Side-chain substitutions in a minibinder against a KTSC domain-containing protein

A phenylalanine on one of the target's helices is the most distinctive residue of this binding site, where it lies among small side chains and several charged groups. The target is a KTSC domain-containing protein from Alteribacter, possibly just one domain of it, and the binder is a helical protein of 94 residues. All structures and binding outcomes here come from computation, and none has been measured in an experiment.

Target sequence: MEMEFVQINDQQVKSLAYDDMNQQLHVRYQNGEYLVYYGVKKADYVALQGTADTAGFIDSKIALDYRSERMN

Starting binder sequence: SMLKKFIKKLARFIEAVKEEDDPRHAYETAKFLFKMLIEEVEEALEEGELDEEEYEVLSEAFEYIVKKASDDKEEMLEVLRRQLERLEEFAERR

Predicted starting complex, target first:
């Protein structure tokens, strides 16, 4: 399976990638931070892609539901 | 068009719900997503990206989803699909 980063038009989030097999959401931020959220349901990723406020969705939904790890 | 972009967001979410094995989670995600989309539709009207008729049909559909969202998968899909059909018919008749 190939994971591809999608560029995001957002003040805080630079790009996203979703590893469907491992249910991992990869978030690269404009400030250079790179986080991985674990166990992220596909419906949450699709919902995240559907919102105009990417950082807001992550902070208000993803970060509350899923644990994360900073990769850099 | 902005109208078609909102319709596409709904269609993509329906496909994700079909694959979801935890309907309680899909229910919670739907309420969160569609509450945010209601705000985005209002902003699109204010910015002139939607006309008043498009705004009304989108906001009514998304508000209906928030009100009638169900943690039963088939009921949830019926709610979502009915609103998708309503929006697609509206878009085709313009």
């Amino acid at each position: 399976m190939e994971m591809e980063f999608v560029q995001i038009n957002d003040q805080q989030v630079k790009s996203l990638a979703y590893d469907d097999m491992n249910q991992q959401l990869h978030v690269r931020y404009q400030n250079g931070e790179y986080l991985v959220y674990y166990g992220v349901k596909k419906a949450d990723y699709v919902a995240l892609q559907g919102t105009a406020d990417t950082a807001g969705f992550i902070d208000s939904k993803i970060a509350l539901d899923y644990r994360s790890e900073r990769m850099n | 068009s902005m109208l078609k972009k909102f319709i596409k967001k709904l269609a993509r979410f329906i496909e994700a719900v079909k694959e979801e094995d935890d309907p309680r989670h899909a229910y919670e995600t739907a309420k969160f997503l569609f509450k945010m989309l209601i705000e985005e539709v209002e902003e699109a009207l204010e910015e002139g990206e939607l006309d008043e008729e498009e705004y009304e049909v989108l906001s009514e559909a998304f508000e209906y989803i928030v009100k009638k969202a169900s943690d039963d998968k088939e009921e949830m899909l019926e709610v979502l699909r009915r609103q998708l059909e309503r929006l697609e018919e509206f878009a085709e008749r313009r």

The phenylalanine is target F57. In the starting model, binder helix 2 runs across the site from target K41 and D44, past A47 and F57, to the loop at T51–D53. Helix 1 meets target A43, V46 and G50, and D21, in the loop between these two binder helices, forms a salt bridge with target K41. Each mutant is made from and compared with the working design, the best sequence up to that point.

The first mutant carries E56R, which reverses a charge in binder helix 3, where the glutamate makes no lasting contact with the target. Predicted binding is essentially unchanged. The arginine also stays clear of the target, which probably explains the indifference, although binder M36 shifts its packing from target F57 to T51. The starting sequence remains the working design.

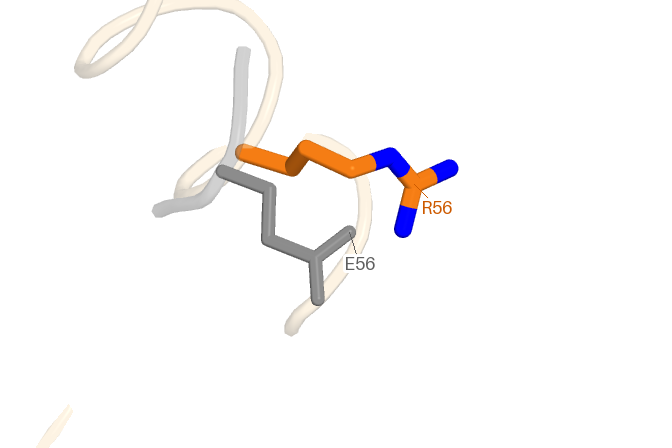
Binder substitution E56R, with no target residue near enough to draw; in the close-ups the old side chain is gray, the new one orange and target residues blue. Here and below, any dashes link polar atoms that lie close in one sampled model; the description keeps to bonds found in a majority of the models.

The next mutant combines H25N in helix 2 with V57A in helix 3. H25 lies against target K41 and D44 and hydrogen-bonds to D44 and Y66, while binder V57 has no stable target contact. The result is a predicted gain. N25 keeps only the hydrogen bond to D44, and binder T29 gains one to target K61. A compact amide may let helix 2 settle better against these charged residues, but an indirect effect of V57A cannot be excluded. Both substitutions enter the working design.

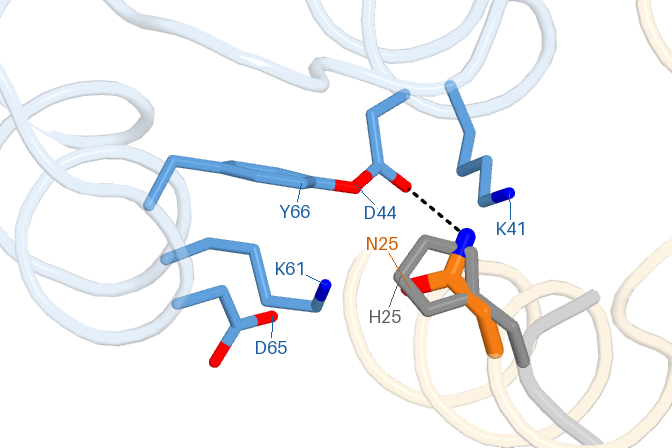
H25N with target K41, D44, K61, D65 and Y66.

F13Y and L37M are then made together. F13, in helix 1, grazes target A43, V46 and A47, and L37, in helix 2, only brushes target G50. Computed binding goes down sharply. Y13 packs against A47, while M37 has no persistent contact with the target. A hydroxyl may be unwelcome on this nonpolar patch, or methionine may fit poorly in place of leucine; this mutant alone cannot distinguish the two. Neither is kept.

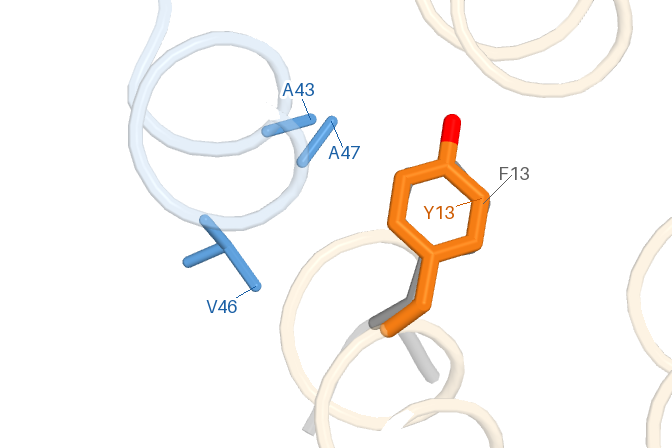
F13Y with target A43, V46 and A47.

N25Y with E40Y places tyrosines at opposite ends of the contact face of helix 2. N25 hydrogen-bonds to target D44, and E40 to target T51 and the backbone of A52, against which it also packs. This mutant is expected to be a much weaker binder and is set aside. No reliable bound arrangement emerges, so its contacts cannot be described. Bulky rings plausibly disturb one or both polar anchors.

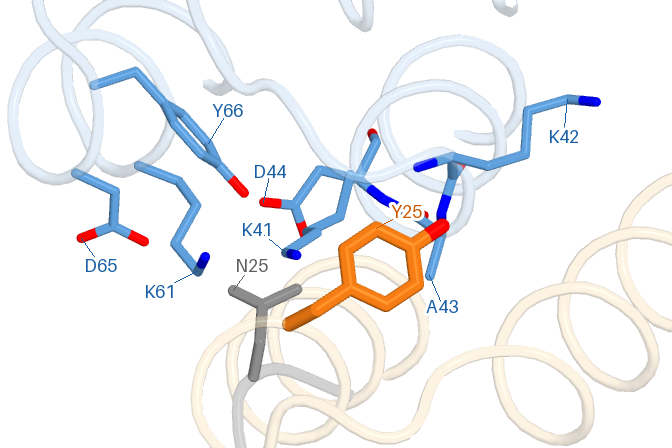
N25Y, laid onto the working design's pose, with target K41, K42, A43, D44, K61, D65 and Y66.

L37M is next examined alone, again replacing the leucine that just reaches target G50. It gives a large predicted loss and is discarded. As before, the methionine makes no consistent target contact. L37M is therefore enough to account for the earlier result with F13Y, leaving the tyrosine's own effect unknown. So faint a contact hardly explains the size of the loss; the branched leucine may instead support the binder's own helix packing.

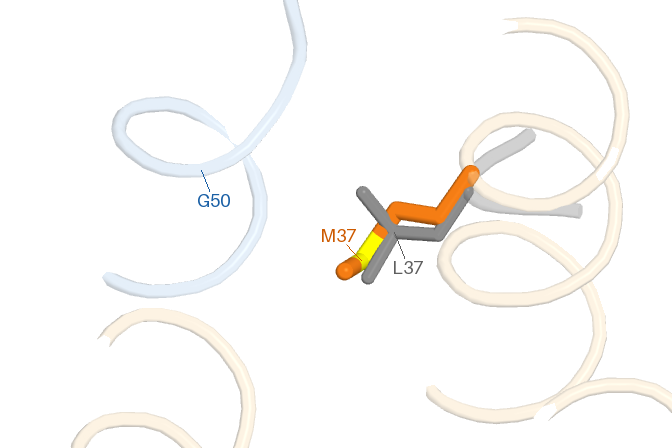
L37M with target G50.

D22N removes a negative charge from the binder loop before helix 2, where the aspartate is in marginal contact with target K41. The substitution is expected to reduce affinity, and D22 stays. The asparagine touches K41 just as lightly, so the contacts offer no explanation. Aspartate may provide some attraction to the lysine, or may be better at capping the start of helix 2.

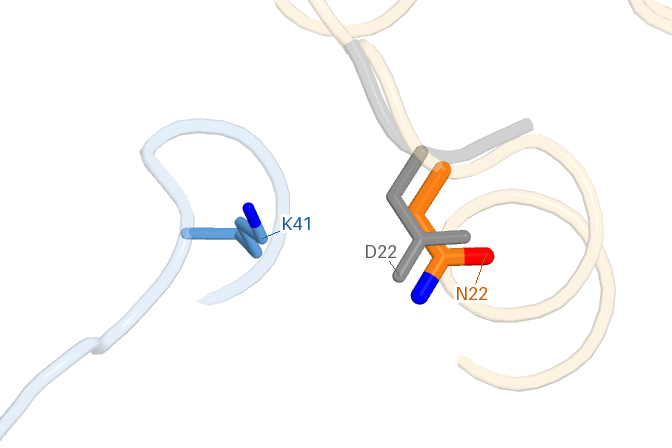
D22N with target K41.

A16L enlarges a helix 1 side chain that sits directly against target A43 and V46. Predicted binding is greatly reduced, and the alanine is retained. The mutant cannot be placed on the target with confidence. The likely cause is crowding: where a methyl group already meets the opposing helix, leucine would push the two surfaces apart.

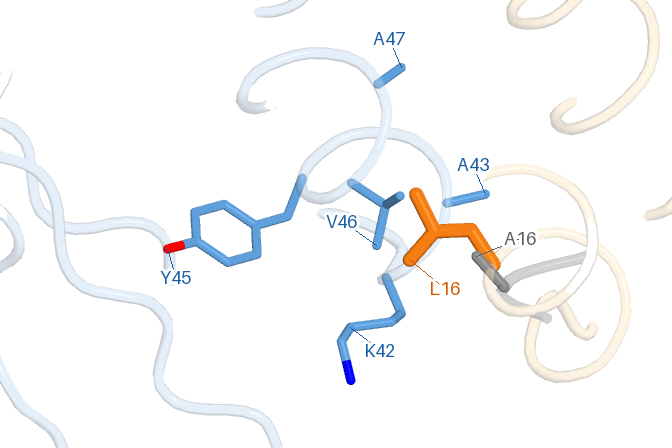
A16L, laid onto the working design's pose, with target K42, A43, Y45, V46 and A47.

Another mutant pairs R12H in helix 1 with D22E in the loop. R12 skims target V46, and D22 skims target K41. Computed binding goes down, so the working design stands. H12 remains at the edge of V46, and E22 now packs against K41 and forms a salt bridge with it, but binder N25 loses its hydrogen bond to target D44. A new salt bridge thus need not mean an overall gain. Together with D22N, this hints that aspartate's particular shape and charge suit the loop, although R12H may contribute.

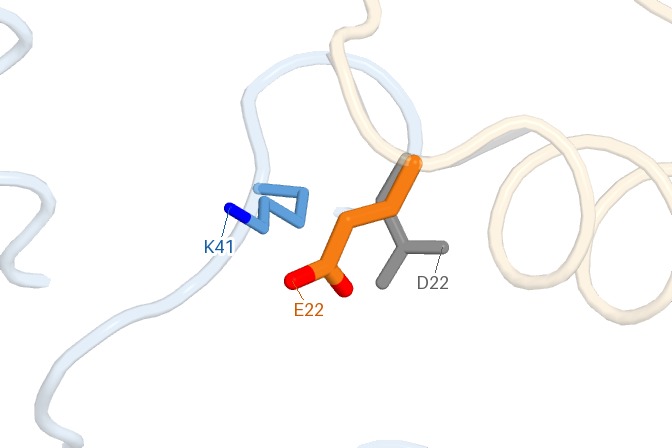
D22E with target K41.

R12A and L37R remove an arginine from helix 1 and add one to helix 2. The original side chains make only glancing contacts, R12 with target V46 and L37 with target G50. The pair is expected to reduce affinity severely and is not adopted. There is no dependable model of the complex. Since even methionine is poorly tolerated at binder position 37, a charged residue there is the likelier cause, though R12A is not tested separately.

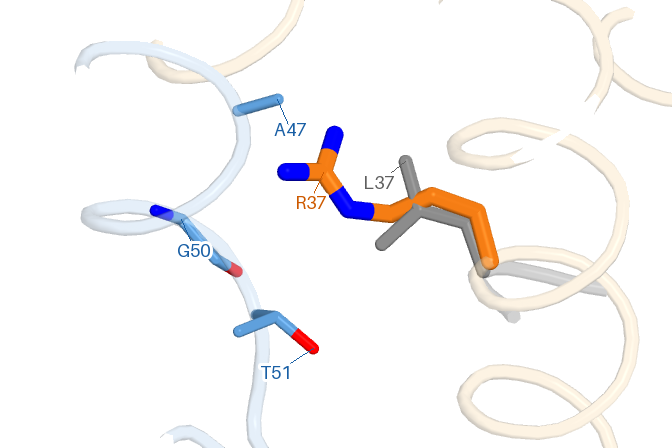
L37R with target A47, G50 and T51.

The following mutant contains K9A and E28R. In helix 1, K9 rests on target G50 and hydrogen-bonds to its backbone; in helix 2, E28 lies near the like charge of target D65. Predicted binding is greatly improved. A9 only just touches G50, while R28 forms a salt bridge with D65, despite approaching the positive target K61. Turning a repulsion into an attraction is the most evident explanation, but shedding a long, flexible lysine may also help, and the effects are not separated. Both substitutions are carried forward.

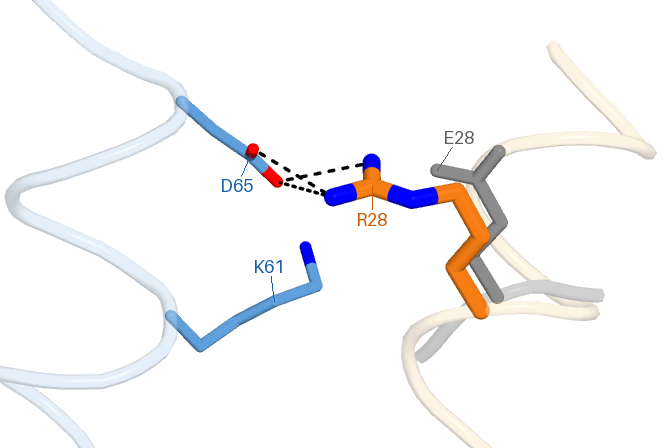
E28R with target K61 and D65.

E20N is then combined with M36G. Binder E20, in the loop, lies against target K41, and M36, in helix 2, spans target T51, D53 and F57. The outcome is a large predicted loss, and both original residues stay. No convincing binding mode is found. Glycine removes a broad packing surface and tends to destabilize helices, while asparagine removes a negative charge beside a lysine, so either could be responsible.

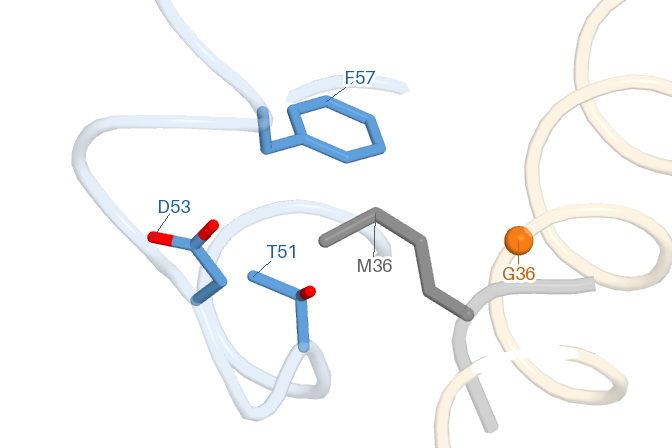
M36G with target T51, D53 and F57.

E40R reverses the charge of the helix 2 glutamate that packs against target T51 and A52 and hydrogen-bonds to T51 and the A52 backbone. A much weaker binder is expected, and E40 is kept. The arginine still rests on A52 but makes neither hydrogen bond, and binder M36 loses contact with T51. This target loop appears to need a hydrogen-bond acceptor, a role that the arginine side chain cannot fill. That reading also fits the earlier mutant containing E40Y.

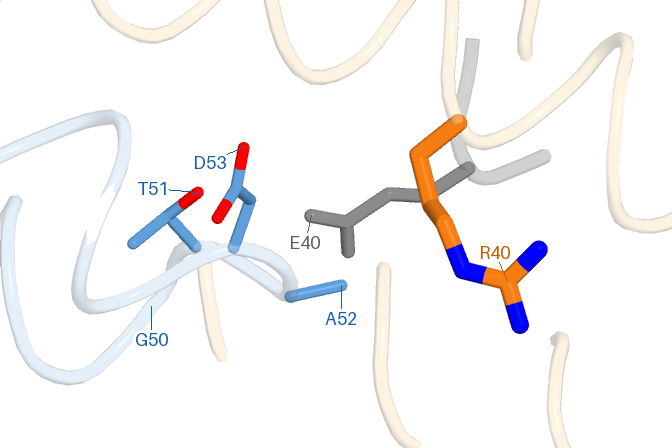
E40R with target G50, T51, A52 and D53.

F32T exchanges an aromatic ring in helix 2 for a small, branched side chain. In the working design, F32 packs against target S60 and K61. The substitution is expected to enhance affinity. T32 lies on target F57 instead, while binder A9 now packs against target G50 and binder M36 extends its contact to target G56. These changes suggest that removing the ring lets the binder seat more closely. F32T joins the working design.

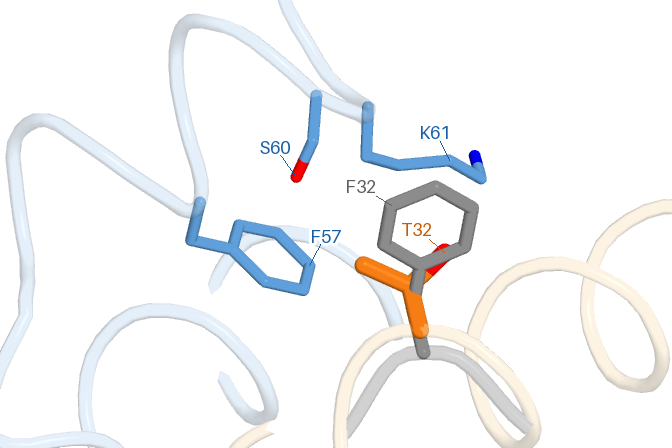
F32T with target F57, S60 and K61.

E20N is tried again, now with N25D. E20 lies against target K41, and N25 at this stage hydrogen-bonds to target D44 and K61. Computed binding goes down steeply, and the mutant is dropped. N20 no longer holds contact with the target, D25 rests on K41 without the former hydrogen bonds, and binder D21 loses its salt bridge to K41. Aspartate probably cannot replace the amide as a donor to D44 and would repel it. However, E20N occurs in both this mutant and the M36G one, and may share the blame.

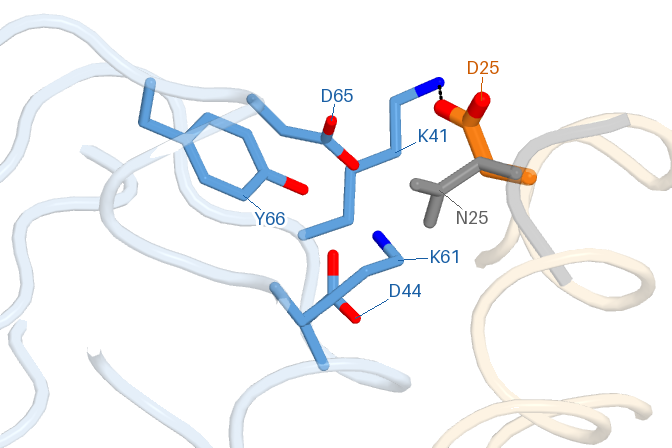
N25D with target K41, D44, K61, D65 and Y66.

T32V and M36L alter adjacent turns of helix 2. T32 touches target F57, and M36 covers target T51, D53, G56 and F57. Predicted binding is about the same. V32 contacts F57 and K61, L36 keeps the methionine's partners except G56, and binder T29 also reaches F57. Side chains of similar size seem to preserve the packing, although opposing effects could cancel. The working design keeps T32 and M36.

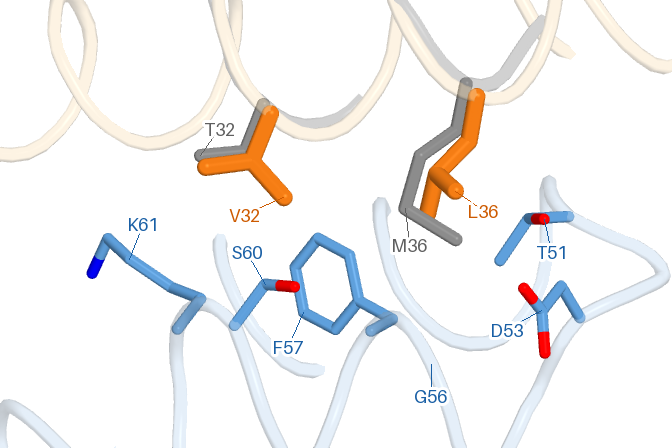
M36L and T32V with target T51, D53, G56, F57, S60 and K61.

R12Y puts an aromatic residue in place of the helix 1 arginine that grazes target V46. Computed binding shows no appreciable change, and R12 remains. The tyrosine makes the same slight contact, suggesting a peripheral position that does not require a positive charge.

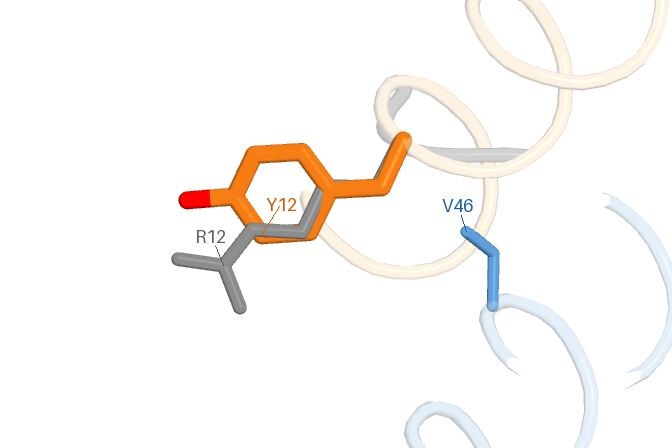
R12Y with target V46.

The best design overall carries K9A, H25N, E28R, F32T and V57A. It is expected to be a much stronger binder than the starting sequence, and its interface is modelled with confidence.

Final binder sequence: SMLKKFIKALARFIEAVKEEDDPRNAYRTAKTLFKMLIEEVEEALEEGELDEEEYEALSEAFEYIVKKASDDKEEMLEVLRRQLERLEEFAERR

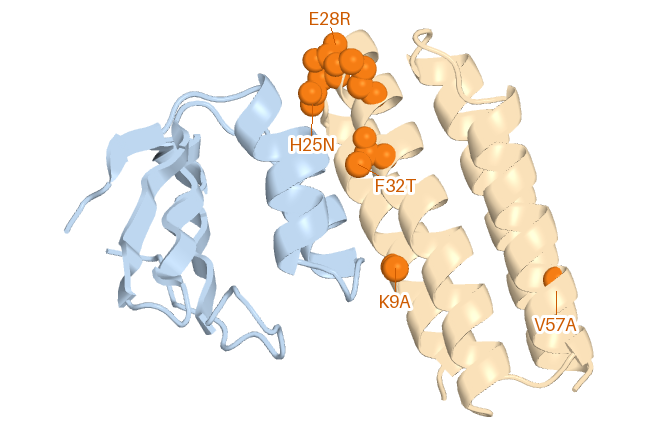
The final complex, with the target pale blue, the binder pale orange and side chains that differ from the start as orange spheres.

For this target, the predictions favor a close-fitting nonpolar center between polar anchors on helix 2. At one end, binder N25 and T29 supply compact, neutral hydrogen-bonding groups to target D44 and K61, R28 offers a positive charge to target D65, and the acidic loop E20–D22 faces target K41. At the other end, binder E40 accepts hydrogen bonds from target T51 and A52. In between, target F57 is best met by a small branched residue at binder position 32 and methionine or leucine at 36. Binder F13 and L33 cover target A47, A16 fits against target A43 and V46, and A9 lies over target G50. Binder positions 12 and 56 appear more permissive.

The predictions argue against extra bulk at binder positions 16 and 32, arginine at 40, and replacing L37 or D22 even though they scarcely reach the target. With less certainty, because they appear only in paired substitutions, they also disfavor tyrosine or aspartate at 25, tyrosine at 40, glycine at 36 and asparagine at 20.